# Nanobody substitutions against a Sporosarcina IDEAL domain-containing protein

Target, an IDEAL domain-containing protein from Sporosarcina: MEEEVNLNLGWLSGEKVEVHELIMSTEGPVMVIIIHDISPVANLHVVRLFTLMGEEENNEYFIDMEVDSFSFTNEDTAVEFADRLLTMSALEMLNMMALNKKKHEVGLLH

Starting nanobody binder (both chains numbered sequentially): QVQLVESGGGLVQPGGSLRLSCAASGFTGPLASMAWFRQAPGKEREGVSWLRVSTGSTTYVDSVKDRFTISRHNANNTVYLQMNMLKPEDTAIYYCAALQKIYGDDSVEITRYWGQGTQVTVSS

Here is the predicted structure of the unmutated complex.
């Protein structure tokens, strides 16, 4: 049993990114987890969560809208967080996003 | 032909242990990750543990953390799930999964493979 997806990276194709994994529903892939190395020299790694759009018929999908992002200065921690996203329920993910929104509001330097 | 074959399931009493194995064969390139999922009756399949092949890093859902350990045999693509202190709520069909990624210029081809599943039943 296998599931195959062709993901067009769009504007991300010129960036230093790792497509970490897809989040699937019963109707197909709905989101993608990307680790974006914005400044590898400074160890700035961003775990980015995007929605997808496309057609299940031809298995072609495109980056749609960024749902959230989480910044790390340690690559291993970014990878661990990205892996943890895969194991979360929908409720756990919503709670994580709510907490992250509070962090962004507190850190007004961005 | 790509195959994932799970083994090691069975019936065990609460507090007991089981060790699941997943033998992966037929892949023509490197795997990005291997993982264990489970599906209890009437529930959606949920992730349990992940192992990143390139780094060996592991992660677990909170409900199994400190009780389950995912590991990999260095010589091949065989992964294990050591399950200790088993509880009735761990009862499920356990599935092995593998992820393969192939990067093109502007795209990535992502393929996920699933095994047939192995039943774990925790009951007194």
């Amino acid at each position: 049993m296998e599931e195959e997806v062709n993901l067009n990276l769009g504007w991300l194709s010129g960036e230093k990114v790792e497509v970490h994994e897809l989040i699937m529903s019963t109707e197909g892939p709905v989101m993608v987890i990307i680790i974006h190395d914005i400044s590898p020299v400074a160890n700035l790694h961003v775990v980015r969560l995007f929605t997808l759009m496309g057609e299940e018929e031809n298995n072609e999908y495109f980056i749609d809208m960024e749902v959230d992002s989480f910044s790390f200065t340690n690559e291993d921690t970014a990878v661990e967080f990205a892996d943890r996203l895969l194991t979360m329920s929908a409720l756990e993910m919503l709670n994580m996003m709510a907490l992250n929104k509070k962090k962004h509001e507190v850190g007004l330097l961005h | 032909q790509v195959q994932l074959v799970e083994s090691g399931g069975g019936l065990v009493q609460p507090g007991g242990s089981l060790r699941l194995s997943c033998a992966a064969s037929g892949f023509t390139g490197p795997l990005a990750s291997m993982a264990w999922f489970r599906q209890a009756p009437g529930k959606e399949r949920e992730g349990v543990s992940w192992l990143r092949v390139s780094t060996g890093s592991t992660t677990y859902v909170d409900s199994v953390k400190d009780r389950f350990t995912i590991s990999r045999h260095n010589a091949n693509n065989t992964v294990y799930l050591q399950m200790n202190m088993l509880k009735p709520e761990d009862t499920a069909i356990y599935y092995c999964a593998a992820l393969q990624k192939i990067y093109g210029d502007d795209s990535v081809e992502i393929t996920r493979y699933w095994g047939q599943g192995t039943q774990v039943t925790v009951s007194s």

All structures and binding effects described here were predicted by computation and are not experimental results.

## S33->A and V108->T

In the binder, S33 (CDR1) grazed target E21, while V108 (CDR3) lay against target L7 and V19 and shared a backbone hydrogen bond with L7. Predicted binding was much weaker than for the starting design. The mutant could not be placed reliably on the target, leaving the cause unclear.

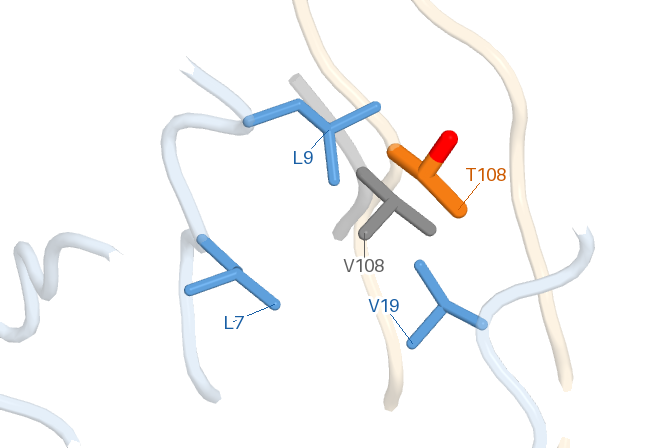
V108->T overlaid on the earlier design's pose near target L7, L9 and V19, with the old side chain gray, the new one orange and target residues blue. Here and below, any dashes link polar atoms that lie close in one sampled model; the text counts only contacts that most of the models share.

## S57->T, E109->K and T111->I

S57 (CDR2) skimmed target V79 and D83. In CDR3, E109 sat against the like-charged target E4, and T111 brushed E2 to E4. Computed binding went up, and this mutant became the best design so far. K109 formed a salt bridge with E4, I111 rested on E2, and T57 remained marginal. Turning repulsion into attraction probably helped, although no substitution was tested alone.

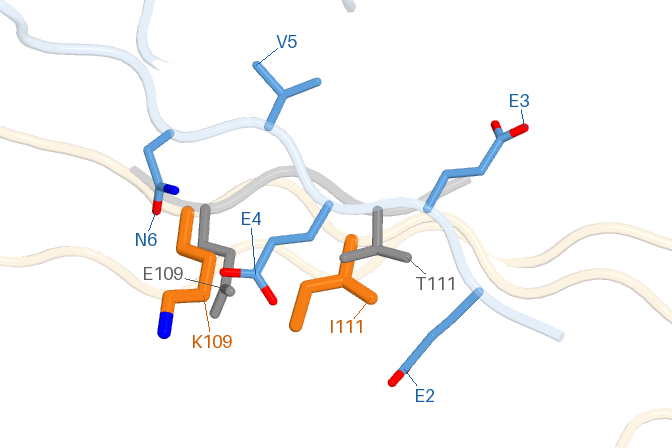
E109->K and T111->I beside target residues E2 to N6.

## R52->K and K109->R

R52 (CDR2) hydrogen-bonded to target H20 and formed salt bridges with E21 and D83, while K109 paired with target E4. The substitutions were predicted to diminish binding and were dropped. K52 traded arginine's partners for target E18, and R109 kept the salt bridge but fitted less closely against E4. Preserving charge had not preserved the contacts, which may explain the decline.

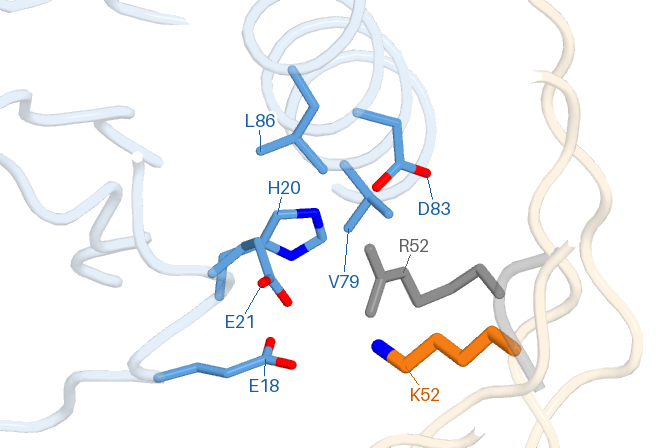
R52->K with target E18, H20, E21, V79, D83 and L86.

## T57->S, Y103->L and R112->D

T57 lay at the edge of target D83. In CDR3, Y103 hydrogen-bonded to the backbone of target V19, and R112 joined backbones with target E3 and formed a salt bridge with E21. Computed binding fell sharply, and no dependable complex emerged. Aspartate at 112 would face a negative partner and leucine lacks tyrosine's hydroxyl, so either could have contributed.

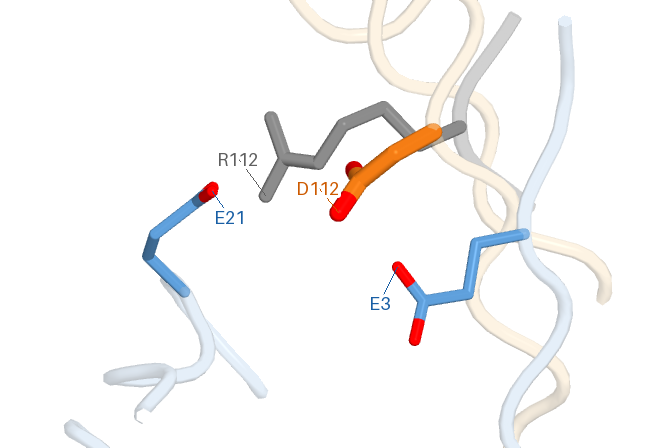
R112->D near target E3 and E21.

## L99->F and I110->H

Both positions lie in CDR3. L99 rested on target E21, while I110 paired backbones with target V5 and nestled against L7 and L22. The combination was computed to be highly unfavorable, and the binding geometry was uncertain. A polar histidine may suit that leucine patch poorly, or phenylalanine may have crowded position 99.

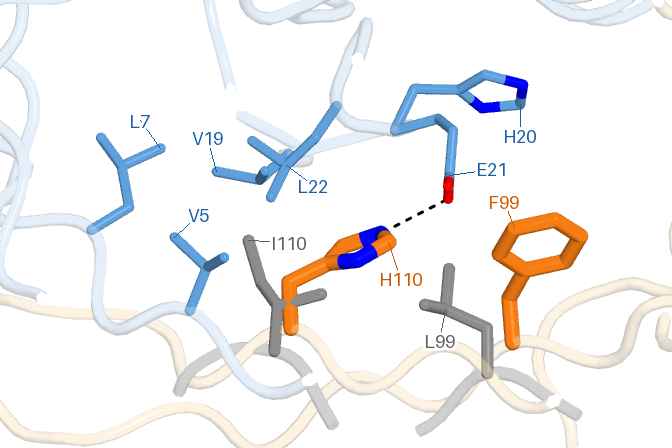
I110->H and L99->F among target V5, L7 and V19 to L22.

## R52->S and V108->I

R52 engaged target H20, E21 and D83, and V108 covered target L7 and V19. Predicted binding was weaker than for the best design so far. S52 made no lasting contact. I108 additionally reached target L9, but binder I110 lost touch with L7. The extra nonpolar contact apparently did not make up for these losses.

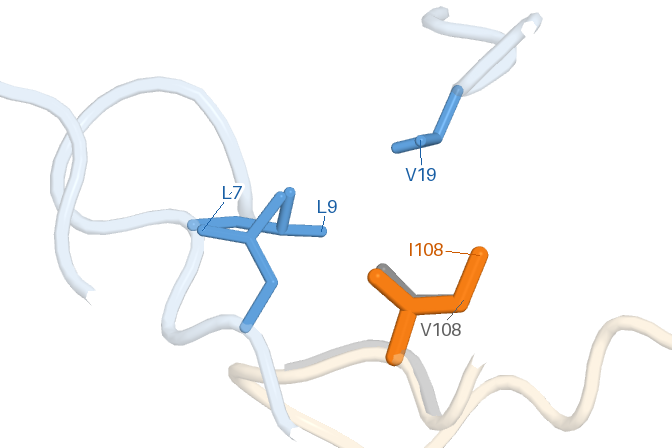
V108->I beside target L7, L9 and V19.

## S107->V and V108->D

S107 (CDR3) only brushed the target's L7 to L9 loop, next to where V108 met L7 and V19. This pair was predicted to boost binding and was carried forward. V107 settled against target N6 and L7, while D108 kept the backbone bond to L7 but left V19. Framework residues F37 and R45 gained contacts with target M24 and T26, respectively, though binder D62 lost its salt bridge to target R84. Better cover of L7 or the wider rearrangement may have been responsible.

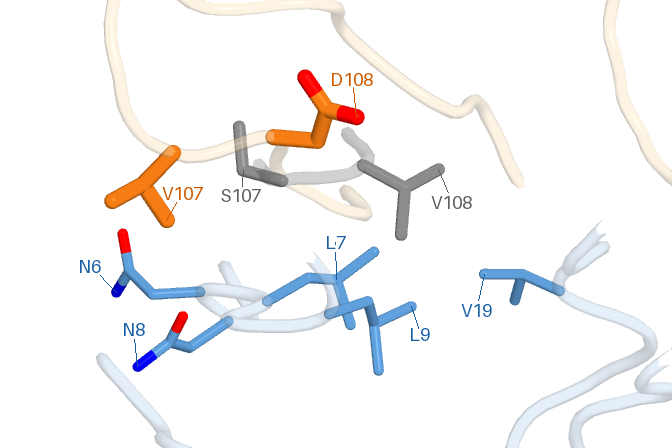
V108->D and S107->V with target N6 to L9 and V19.

## W50->D, L99->M and Y113->F

W50 (CDR2) spanned target E21 and L86, L99 contacted target E21 and L22, and Y113 (CDR3) leaned on target E2. Predicted binding was far weaker than for the new best design, and the mutant found no well-defined position. Replacing a broad aromatic ring with a negative charge near E21 was a plausible cause, though not an isolated one.

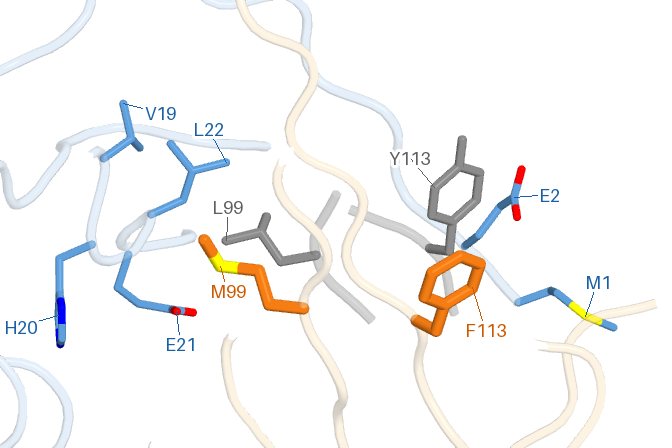
L99->M and Y113->F near target M1, E2 and V19 to L22.

## S33->D and L99->M

In the best design so far, S33 hydrogen-bonded to target E21, and L99 lay against E21 and L22. Computed binding went down steeply. D33 put a negative charge beside E21, M99 no longer reached L22, and binder W50 lost its contact with E21. Repulsion and looser packing probably both disturbed this site.

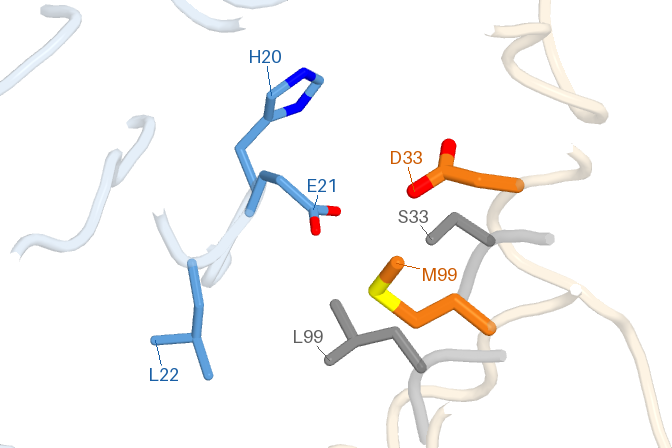
L99->M and S33->D beside target H20, E21 and L22.

## W50->I and I111->Y

W50 bridged target E21 and L86, and I111 touched target E2. The mutant was computed to be unfavorable for binding. Y111 added a hydrogen bond to target E4, but I50 fell short of L86, and binder V61 and I110 lost target T87 and L22, respectively. The lost packing appeared to outweigh the new polar contacts.

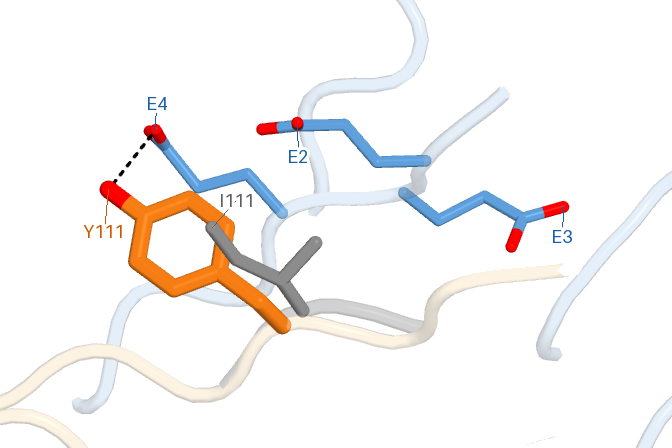
I111->Y alongside target E2, E3 and E4.

## V107->F and D108->L

V107 sat against target N6 and L7, and D108 contacted L7 and bonded to its backbone. These substitutions were predicted to diminish binding greatly. F107 merely skimmed the target, while L108 kept the backbone bond but shifted its side chain to V19. The framework contacts with target M24 and T26 disappeared. Larger nonpolar residues seemed to fit this stretch less well.

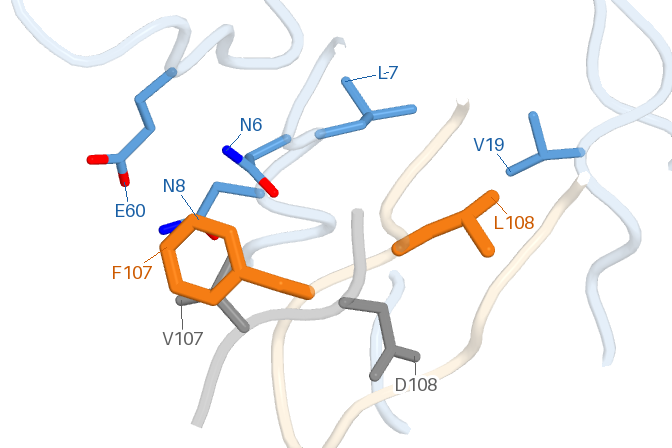
D108->L and V107->F with target N6, L7, N8, V19 and E60.

## I111->L and Y113->K

Both I111 and Y113 rested on target E2. Predicted binding was essentially unchanged, so the best design so far was retained. K113 formed a salt bridge with E2, whereas L111 kept only glancing contacts. The effects may have cancelled, or contacts this near the target's N-terminus may matter little.

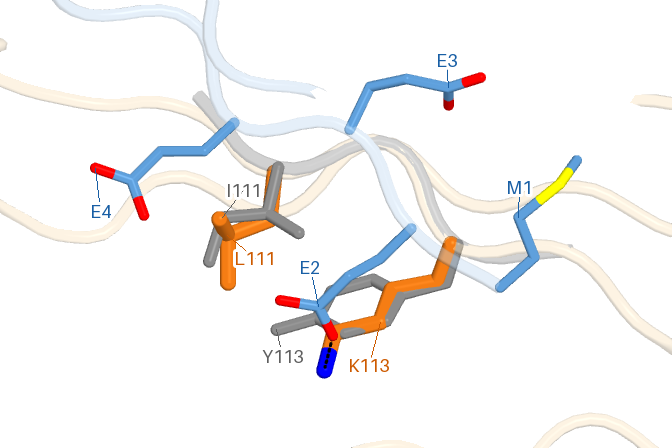
I111->L and Y113->K next to target M1 to E4.

## W50->K and R112->M

W50 lay across target E21 and L86. R112 contacted target E3 and M24 and formed a salt bridge with E21. Computed binding dropped markedly. K50 took over the salt bridge and bonded to the backbone of target H20, but did not touch L86. M112 kept its backbone bond to E3 and moved onto target L22, and binder S33 lost its bond to E21. Supplying the charge from another position apparently could not replace the original arrangement.

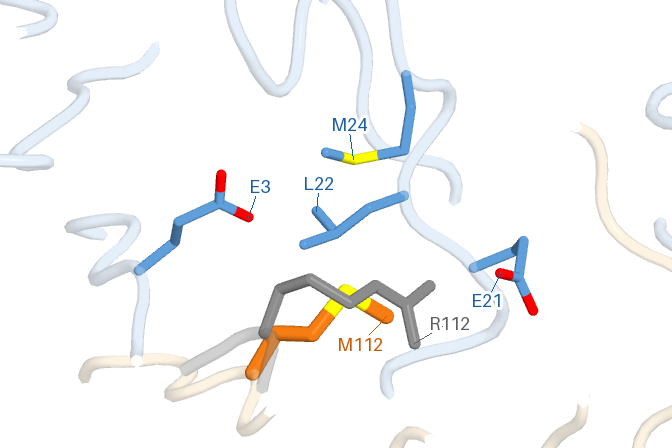
R112->M with target E3, E21, L22 and M24.

## L99->K, D108->V and K109->E

L99 contacted target E21 and L22, D108 adjoined target L7, and K109 touched target N6 and paired with E4. Predicted binding was much weaker. K99 gained a salt bridge to E21 but gave up L22, V108 reached target L9 and V19, and E109 again faced E4. Renewed repulsion probably contributed, as may the loss of framework contacts with target M24 and T26.

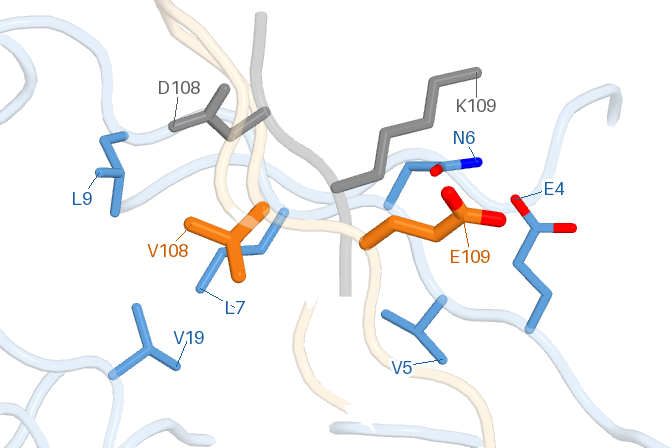
D108->V and K109->E beside target E4 to L7, L9 and V19.

## R52->N, D108->N and I110->F

R52 now lay against target H20 and V79, D108 against target L7, and I110 against L7, V19 and L22. The three substitutions were computed to be strongly unfavorable. N52 only grazed H20, N108 added target L9, and F110 lost L22, while both backbone bonds survived. A rigid ring may fit the nonpolar patch less well than isoleucine, but these modest shifts did not fully explain so large a decline.

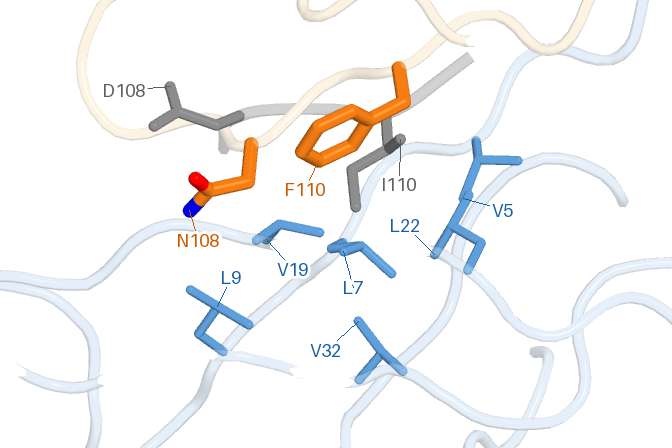
I110->F and D108->N among target V5, L7, L9, V19, L22 and V32.

## S33->K, W50->I and R112->I

All three original residues converged on target E21: S33 by a hydrogen bond, W50 by packing and R112 by a salt bridge. Computed binding went down drastically, and no trustworthy complex was obtained. Disturbing three partners of E21 at once was the likely cause, even with a positive charge offered at position 33.

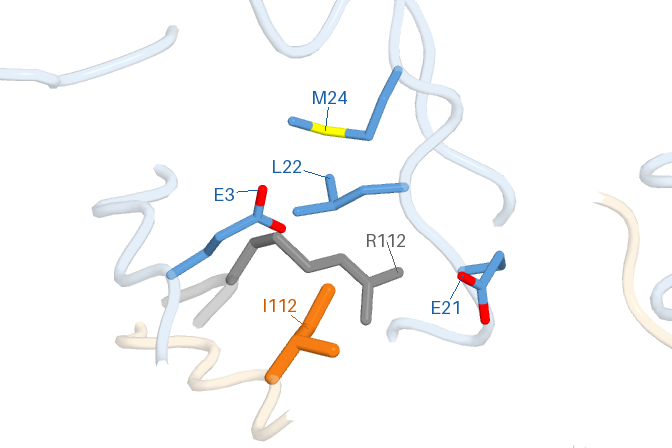
R112->I near target E3, E21, L22 and M24.

## R52->G and S54->R

R52 contacted target H20 and V79, while S54 (CDR2) had no persistent partner. Predicted binding was stronger, and both substitutions were kept. G52 made no stable contact, but R54 formed salt bridges with target E18 and E75. Binder W50, T55 and T57 gained contacts with T87, V79 and D83, respectively, on the target helix. Since the other mutants lacking R52 had fared worse, the new salt bridges probably mattered, perhaps aided by room that glycine left.

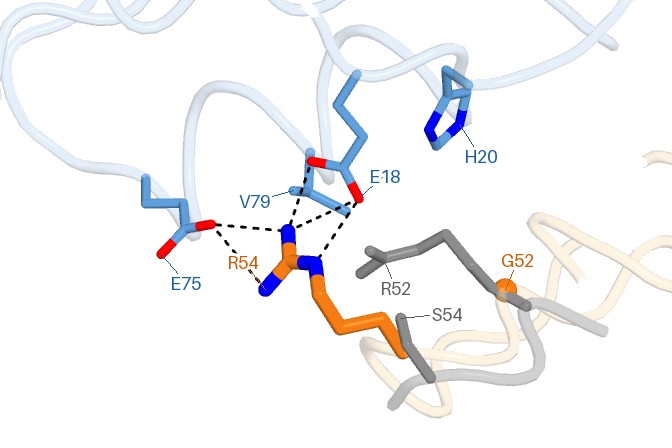
R52->G and S54->R with target E18, H20, E75 and V79.

## The final design and what the target wants

The best design overall carried R52->G, S54->R, S57->T, S107->V, V108->D, E109->K and T111->I. Its predicted binding was much stronger than that of the starting nanobody, and its interface was modelled with confidence.

Final binder: QVQLVESGGGLVQPGGSLRLSCAASGFTGPLASMAWFRQAPGKEREGVSWLGVRTGTTTYVDSVKDRFTISRHNANNTVYLQMNMLKPEDTAIYYCAALQKIYGDDVDKIIRYWGQGTQVTVSS

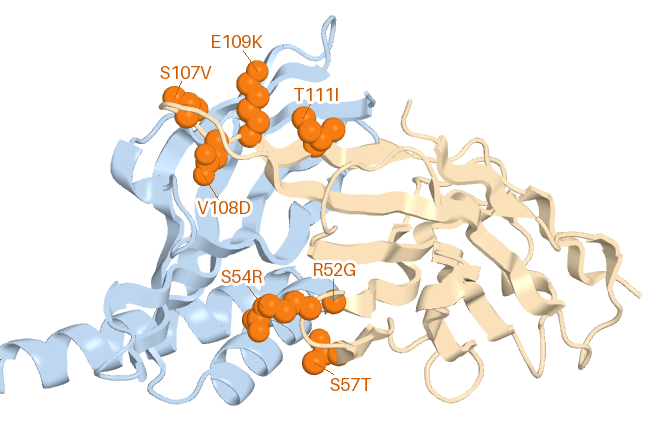
The final complex, with the target pale blue, the binder pale orange and side chains that differ from the start as orange spheres.

The predictions favored a CDR3 that ran along the target's N-terminal strand, with binder positions 108, 110 and 112 bonding backbone to backbone with target L7, V5 and E3. Medium-sized aliphatic residues suited the nonpolar surface formed by target L7, V19 and L22, namely binder L99, V107 and I110. Position 108 did not need a hydrophobic side chain, since aspartate served well alongside V107.

The target's glutamates favored well-placed positive charges: binder K109 for E4, R112 for E21, and R54, introduced with G52, for E18 and E75. Target E21 also took a hydrogen bond from binder S33 and packing from W50, whose large ring reached L86 and T87 on the helix. Binder threonines 55, 57 and 59 met target V79 and D83.

The predictions argued against acidic residues facing target E4 or E21, against replacing binder W50, L99, I110 or R112, and against aromatic rings at 107 or 110. A new salt bridge did not rescue mutants that also lost packing. Because every mutant combined substitutions, these preferences for single positions remain inferences.